The starting design is a 69-residue minibinder against photosystem II extrinsic protein V from Limnospira maxima. Every structure described here, and every gain, loss or lack of change, is computed rather than measured.

Target sequence: LTEELRTFPINAQGDTAVLSLKEIKKGQQVFNAACAQCHALGVTRTNPDVNLSPEALALATPPRDNIAALVDYIKNPTTYDGFVEISELHPSLKSSDIFPKMRNISEDDLYNVAGYILLQPKVRGEQWG

Starting binder sequence: GLRILFKDKEKFDEEKMERVRRFVERLAEKYGVSEEDLEIIAKVPPKTDDIYMLVFVNGEPALFVKLPP

Computed backbone of the complex, before any changes:
């Protein structure tokens, strides 16, 4: 798992960051614990019309194809068109009473899971999303 | 029985609550399950008058949907 594969956009301005192997491993753990029930292999079990493919993330409003945007989404989830806040209908830092796997999710955890999500299409290709 | 959690209850009048109940009854028939197997979180999010729901079937998230008019 090369440094190039672990390099991701961190914002919409083209800045990038490299996540360490430890950060990727921690991101996988967070994903499996808090996300995979609905998002295993990058699908969305509860709404198959949207998924975690690079194309779907890029076409979200706002685009969610960078680390900062994915972190913001988990803090403030919305419908795909961006108009409707759904924080009590999707796992978030605000809804751990409903989604207990979100309890104790740190800022570092959000950063790491965002990187894990962006890594998956690079290593799994079309099997992700 | 059927368990529906109406988040921000002040946004739900009796008509909205009944619409959710009727939808969920039809959903139980469609999935071939009893109403006791369903749990629902219903909310009218900010900036809309639409009802959104997350539906759990036997404790697993199964459907995120906007309730049709």
């Amino acid at each position: 798992l090369t440094e190039e594969l672990r390099t991701f956009p961190i914002n919409a301005q083209g800045d990038t960051a490299v996540l360490s192997l430890k950060e990727i491993k921690k991101g996988q753990q967070v994903f499996n614990a808090a996300c995979a029930q609905c998002h295993a292999l990058g699908v969305t079990r509860t709404n198959p019309d949207v998924n975690l493919s690079p194309e779907a993330l890029a076409l979200a409003t706002p685009p969610r194809d960078n680390i900062a945007a994915l972190v913001d989404y988990i803090k403030n989830p919305t419908t795909y068109d961006g108009f409707v806040e759904i924080s009590e209908l999707h796992p978030s830092l605000k809804s751990s009473d409903i989604f207990p796997k979100m309890r104790n999710i740190s800022e570092d955890d959000l950063y790491n899971v965002a990187g894990y999500i962006l890594l998956q299409p690079k290593v799994r290709g079309e099997q992700w999303g | 029985g059927l368990r529906i959690l109406f988040k921000d209850k002040e946004k739900f009048d009796e008509e909205k609550m009944e619409r959710v109940r009727r939808f969920v009854e039809r959903l139980a028939e469609k999935y071939g399950v009893s109403e006791e197997d369903l749990e629902i979180i219903a909310k009218v999010p900010p900036k809309t008058d639409d009802i959104y729901m997350l539906v759990f079937v036997n404790g697993e998230p199964a459907l995120f949907v906007k309730l049709p008019p």

The binder lays its β-strands against a site made mostly of loops. Its I41, L54 and F64 cover a hydrophobic patch formed by target I86, L89, I98 and F99, and the backbone of F64 hydrogen-bonds to that of target T46. Binder K7 and K43 form salt bridges with target E88, while binder P45 and Y52 rest on target V84. On strand 4, E60 pairs with target Q37 and R45, and P61 lies against target Q37 and C38. Each candidate mutates the parent, the best binder so far.

## Candidate 1

L63→Q is predicted to strengthen binding and is carried forward. Both side chains at this strand 4 position only graze target T46. Elsewhere, binder K7 gains packing against target I98, but the local contacts do not explain the improvement.

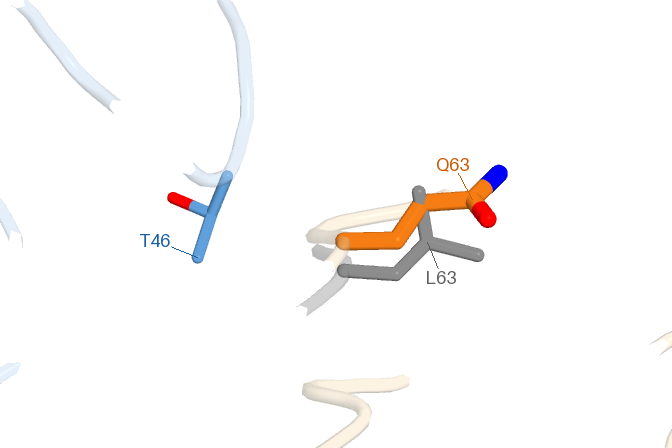
L63→Q beside target T46, with the old side chain gray, the new one orange and the target's residues blue. Each close-up shows one of several predicted models, with close polar atoms joined by dashes; the text follows the consensus of the predictions, so the two can differ.

## Candidate 2

Y52→L + L54→I + P61→L scores far below the parent. The binder adopts a different pose: positions 52 and 54 leave the region around target L89 for target I10, and position 61 trades target Q37 and C38 for A68 and D72. The original residues probably help define the site, although their separate contributions are unresolved.

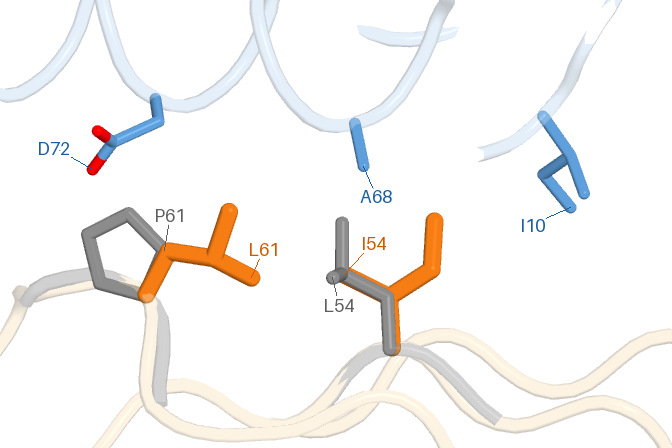
P61→L and L54→I with target I10, A68 and D72, the old binder overlaid on the new pose.

## Candidate 3

With F64→M, the design is predicted to bind more weakly. Methionine keeps the backbone hydrogen bond to target T46 and still meets target I86 and L89. Since these partners are unchanged, the cost may lie in ordering a more flexible side chain.

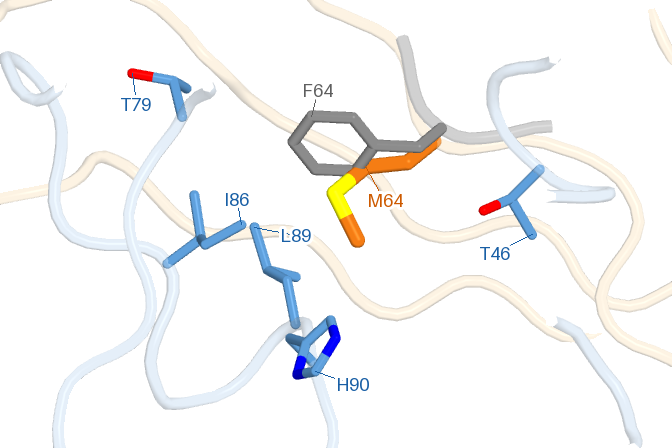
F64→M among target T46, T79, I86, L89 and H90.

## Candidate 4

K9→P + R21→E + F64→M is predicted to be harmless, and the parent stays. Loop position 9 and helix position 21 have no lasting contact with the target. Binder M64 now meets target L89 and H90, and binder K7 switches its salt bridge from target E88 to D97. The two added mutations appear to offset the methionine, by an unclear route.

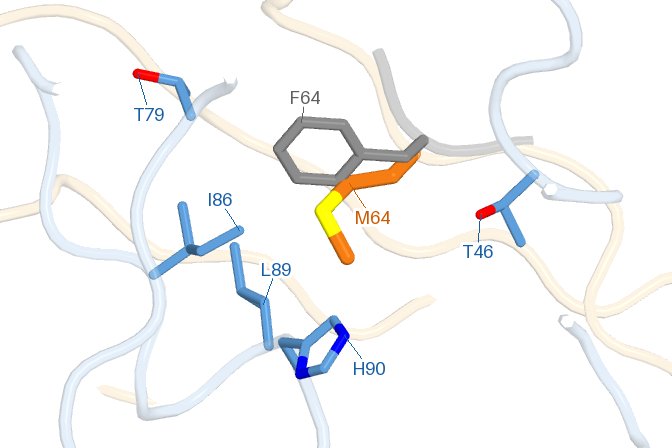
F64→M with target T46, T79, I86, L89 and H90 around it.

## Candidate 5

V55→I + Q63→E + F64→L is predicted to be very harmful. No reliable pose emerges, so the new contacts cannot be read. In the parent, only F64 of these three engages the target appreciably, but that does not single it out as the cause.

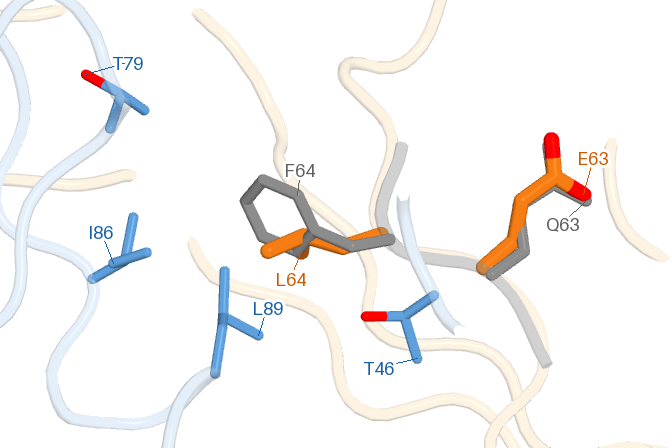
F64→L and Q63→E with target T46, T79, I86 and L89.

## Candidate 6

A62→L scores level with the parent and is not kept. Like alanine, leucine at this strand 4 position only brushes target R45 and T46, so its extra hydrophobic surface apparently finds little to cover.

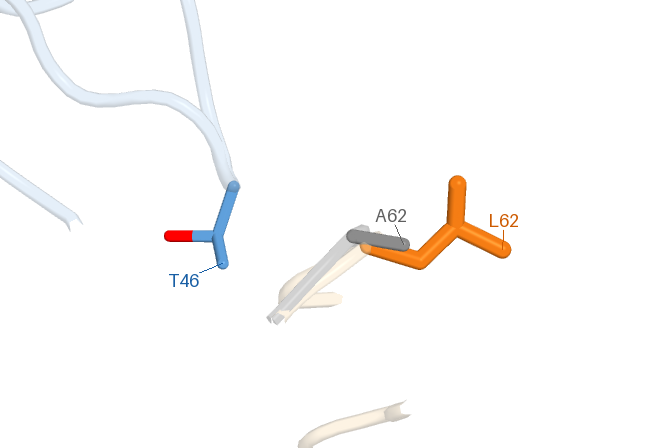
A62→L next to target T46.

## Candidate 7

K9→P + R22→E + Q63→L leaves predicted binding about the same, and the parent is retained. Positions 9 and 22 make no consistent target contact, and position 63 still skims target T46. Restoring leucine carries no net cost in this company, which suggests that the advantage of glutamine depends on context.

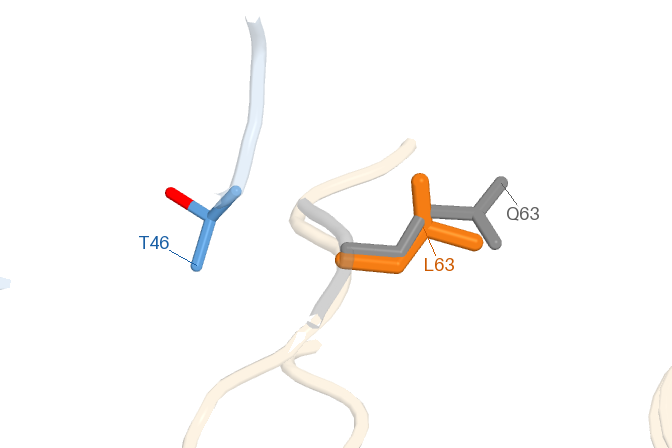
Q63→L next to target T46.

## Candidate 8

K7→L + I41→V + L54→F is predicted to weaken binding greatly. Leucine 7 still lies against target E88 and I98 but has no charge for a salt bridge, and the bridge between binder E60 and target R45 also goes. Binder V41 and F54 remain on the hydrophobic patch. Lost charge pairing and added bulk at 54 are both plausible causes.

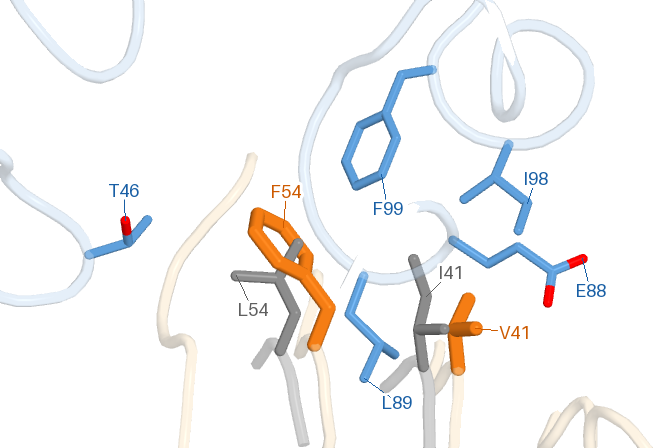
L54→F and I41→V facing target T46, E88, L89, I98 and F99.

## Candidate 9

I41→L + L54→V + E60→T scores below the parent. Leucine 41 extends from target L89 to I98 and F99, but the shorter valine 54 loses target T46 and F99, keeping only L89. Threonine 60 gives up the salt bridge to target R45. These losses seem to outweigh the wider reach at 41.

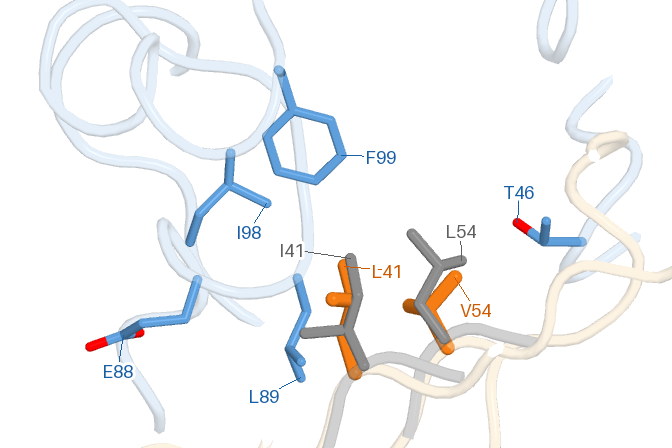
I41→L and L54→V facing target T46, E88, L89, I98 and F99.

## Candidate 10

For L54→W + Q63→L + F64→L, the prediction is much weaker binding. The binder can no longer be placed with confidence. Tryptophan may be too large for the space leucine occupies among target T46, L89 and F99, though it is not tested alone.

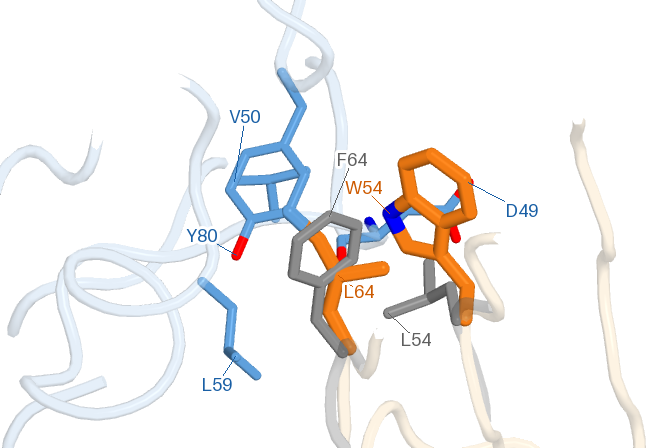
L54→W and F64→L with target D49, V50, L59 and Y80, the old binder overlaid on the new pose.

## Candidate 11

L54→F on its own is predicted to be harmful. The ring touches the same target residues as leucine: T46, L89 and F99. However, binder K7 loses target I98, and binder E60 loses its salt bridge to target R45. A larger side chain here may shift how the sheet sits, at a cost that new contacts from binder F56 and P61 do not repay.

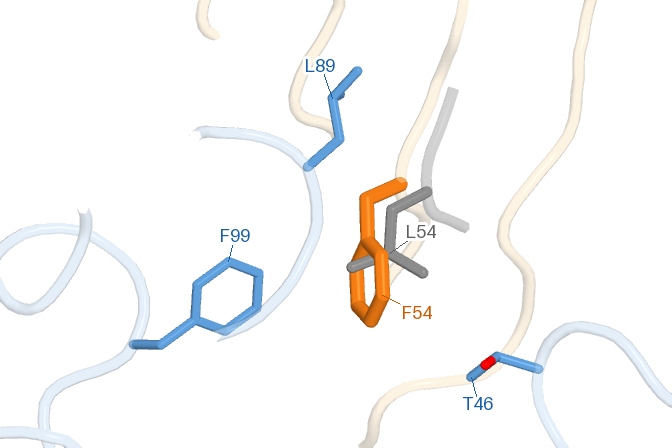
L54→F against target T46, L89 and F99.

## Candidate 12

K7→Y + E60→Y + F64→M scores far below the parent. Tyrosine 7 preserves packing on target E88 and I98, while tyrosine 60 hardly reaches target Q37 and R45. Neither can replace the salt bridge its predecessor makes, and these losses probably add to the cost of methionine seen in candidate 3.

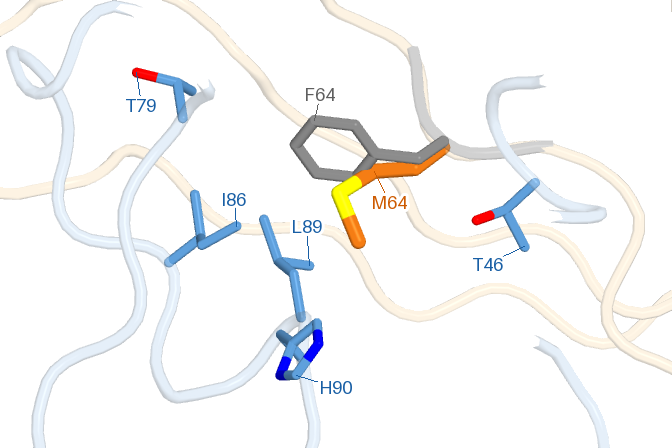
F64→M near target T46, T79, I86, L89 and H90.

## Candidate 13

I41→V + K43→V + F64→L is predicted to be slightly helpful and becomes the parent. Valine 41 touches target I98 as well as L89, and valine 43 exchanges the salt bridge with target E88 for packing. Leucine 64 loses target I86 but holds L89 and the backbone bond to T46. Binder K7 adds a salt bridge to target D97, and binder P46 meets target E85. The smaller side chains may settle a little better together, but none can be credited alone.

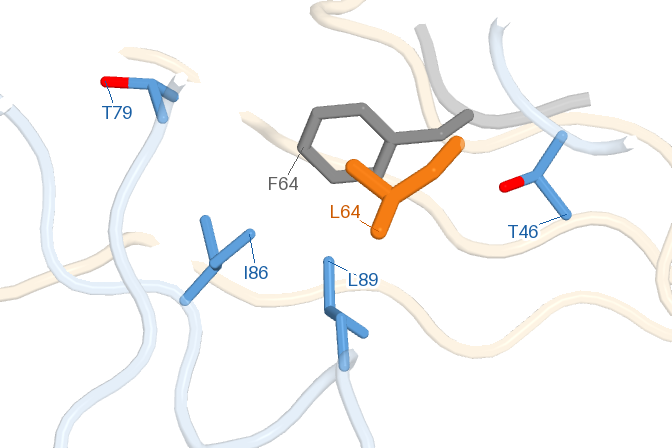
F64→L among target T46, T79, I86 and L89.

## Candidate 14

P45→Y is predicted to weaken binding sharply. Tyrosine still rests on target V84, but binder K7 and V43 lose their packing on target E88, and binder P46 leaves target E85. Proline restricts the backbone, so it likely holds this loop in a shape that supports the surrounding contacts.

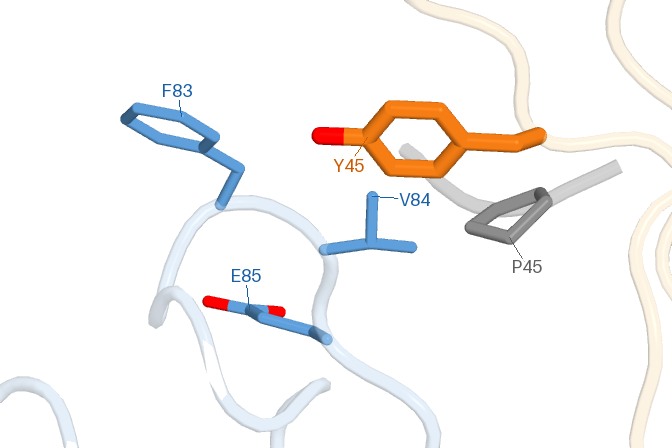
P45→Y beside target F83, V84 and E85.

## Candidate 15

F23→L is predicted to be harmless but is not adopted. Neither residue at this helix position engages the target steadily, which fits the outcome. The salt bridge from binder K7 to target E88 and the contact of binder P46 with target E85 disappear without evident cost.

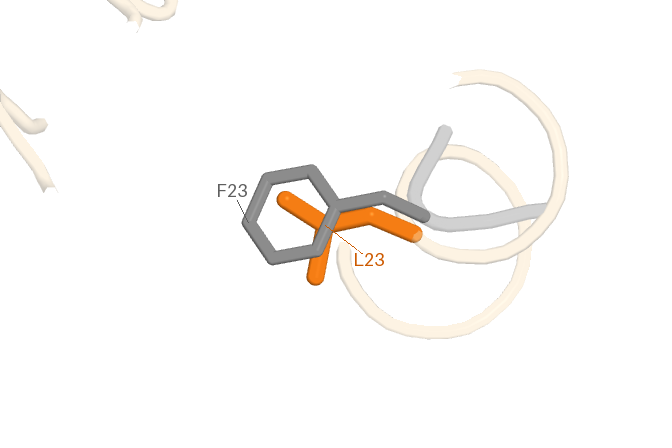
F23→L, with no target residue near enough to draw.

## Candidate 16

V43→K + P46→D + L54→F scores about the same as the parent, which stays. Lysine 43 regains its salt bridge to target E88 as binder K7 loses its own, and aspartate 46 lets go of target E85. Phenylalanine 54 adds target T46 to L89 and F99. Its earlier penalty may be offset here, or eased by the smaller residues now at 41 and 64.

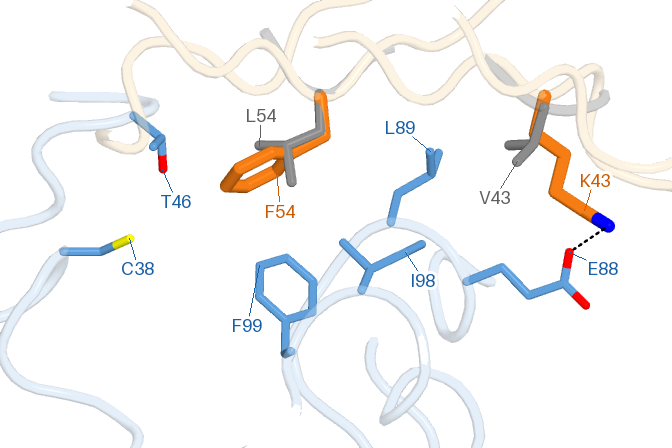
L54→F and V43→K with target C38, T46, E88, L89, I98 and F99.

## Candidate 17

With K7→R + A28→L + V43→K, the design is predicted to bind slightly more tightly, and all three mutations are kept. Arginine 7 retains the salt bridge to target D97 and trades the one to target E88 for a hydrogen bond to that residue's backbone. Lysine 43 takes over the charge pairing with E88, while helix position 28 stays off the interface. Giving each target acid its own basic partner may account for the small gain.

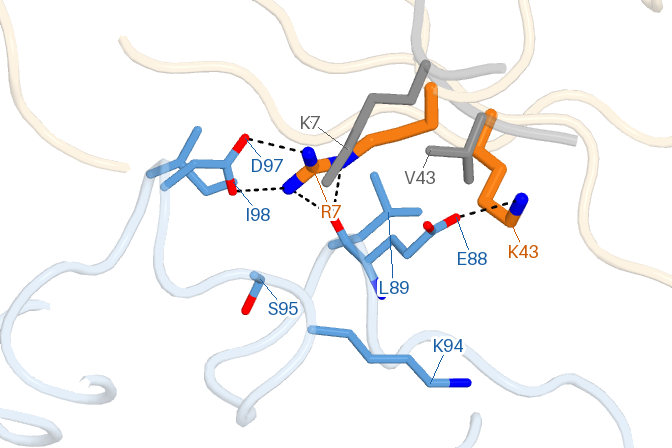
K7→R and V43→K with target E88, L89, K94, S95, D97 and I98.

## Candidate 18

E60→T + P61→V + A62→D is predicted to be strongly harmful, and no dependable pose remains. In the parent, E60 hydrogen-bonds to target Q37 and P61 sits against target Q37 and C38. Replacing both while adding a charge at 62 may unseat this end of strand 4.

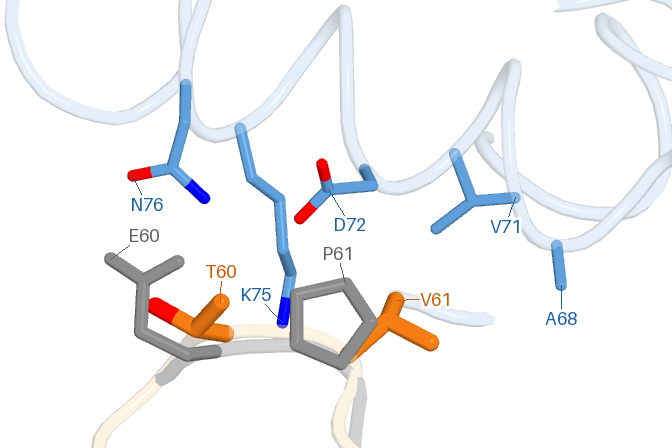
P61→V and E60→T with target A68, V71, D72, K75 and N76, the old binder overlaid on the new pose.

## The final design and what the target favors

Candidate 17 is the best design overall, differing from the start by K7→R + A28→L + I41→V + L63→Q + F64→L. It scores far above the starting design, and its interface is predicted with moderate confidence.

Final binder sequence: GLRILFRDKEKFDEEKMERVRRFVERLLEKYGVSEEDLEIVAKVPPKTDDIYMLVFVNGEPAQLVKLPP

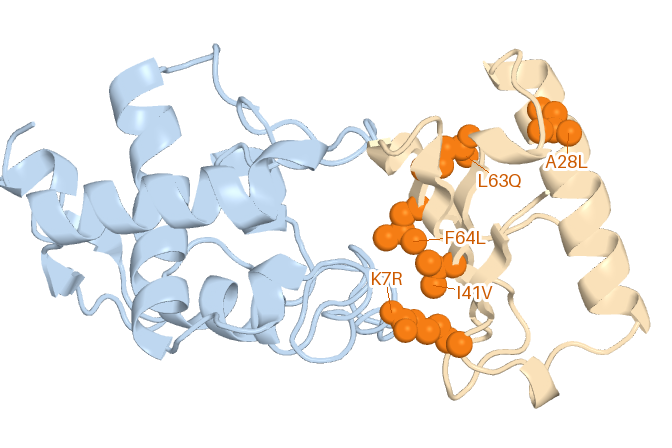
The final complex, with the target pale blue, the binder pale orange and the side chains that differ from the start as orange spheres.

The predictions favor a hydrophobic center over target L89, I98 and F99, supplied by binder V41, L54, F56 and L64, with the backbone at 64 bonded to target T46. Leucine is the best-supported choice at 54, where no candidate with a replacement improves on its parent. Position 64 accepts phenylalanine or, in suitable company, leucine, whereas methionine alone is unfavorable.

Around this center, the predictions favor basic residues at binder positions 7 and 43 facing target D97 and E88, although valine also serves at 43. They favor keeping binder P45 on target V84 and, on the evidence of combined mutations only, Y52 on target T79 and V84 and the E60–P61 pair near target Q37. The changes to avoid are tyrosine at 45, extra bulk at 54 on its own, and combinations that remove the charge at 7 or 60 or the proline at 61.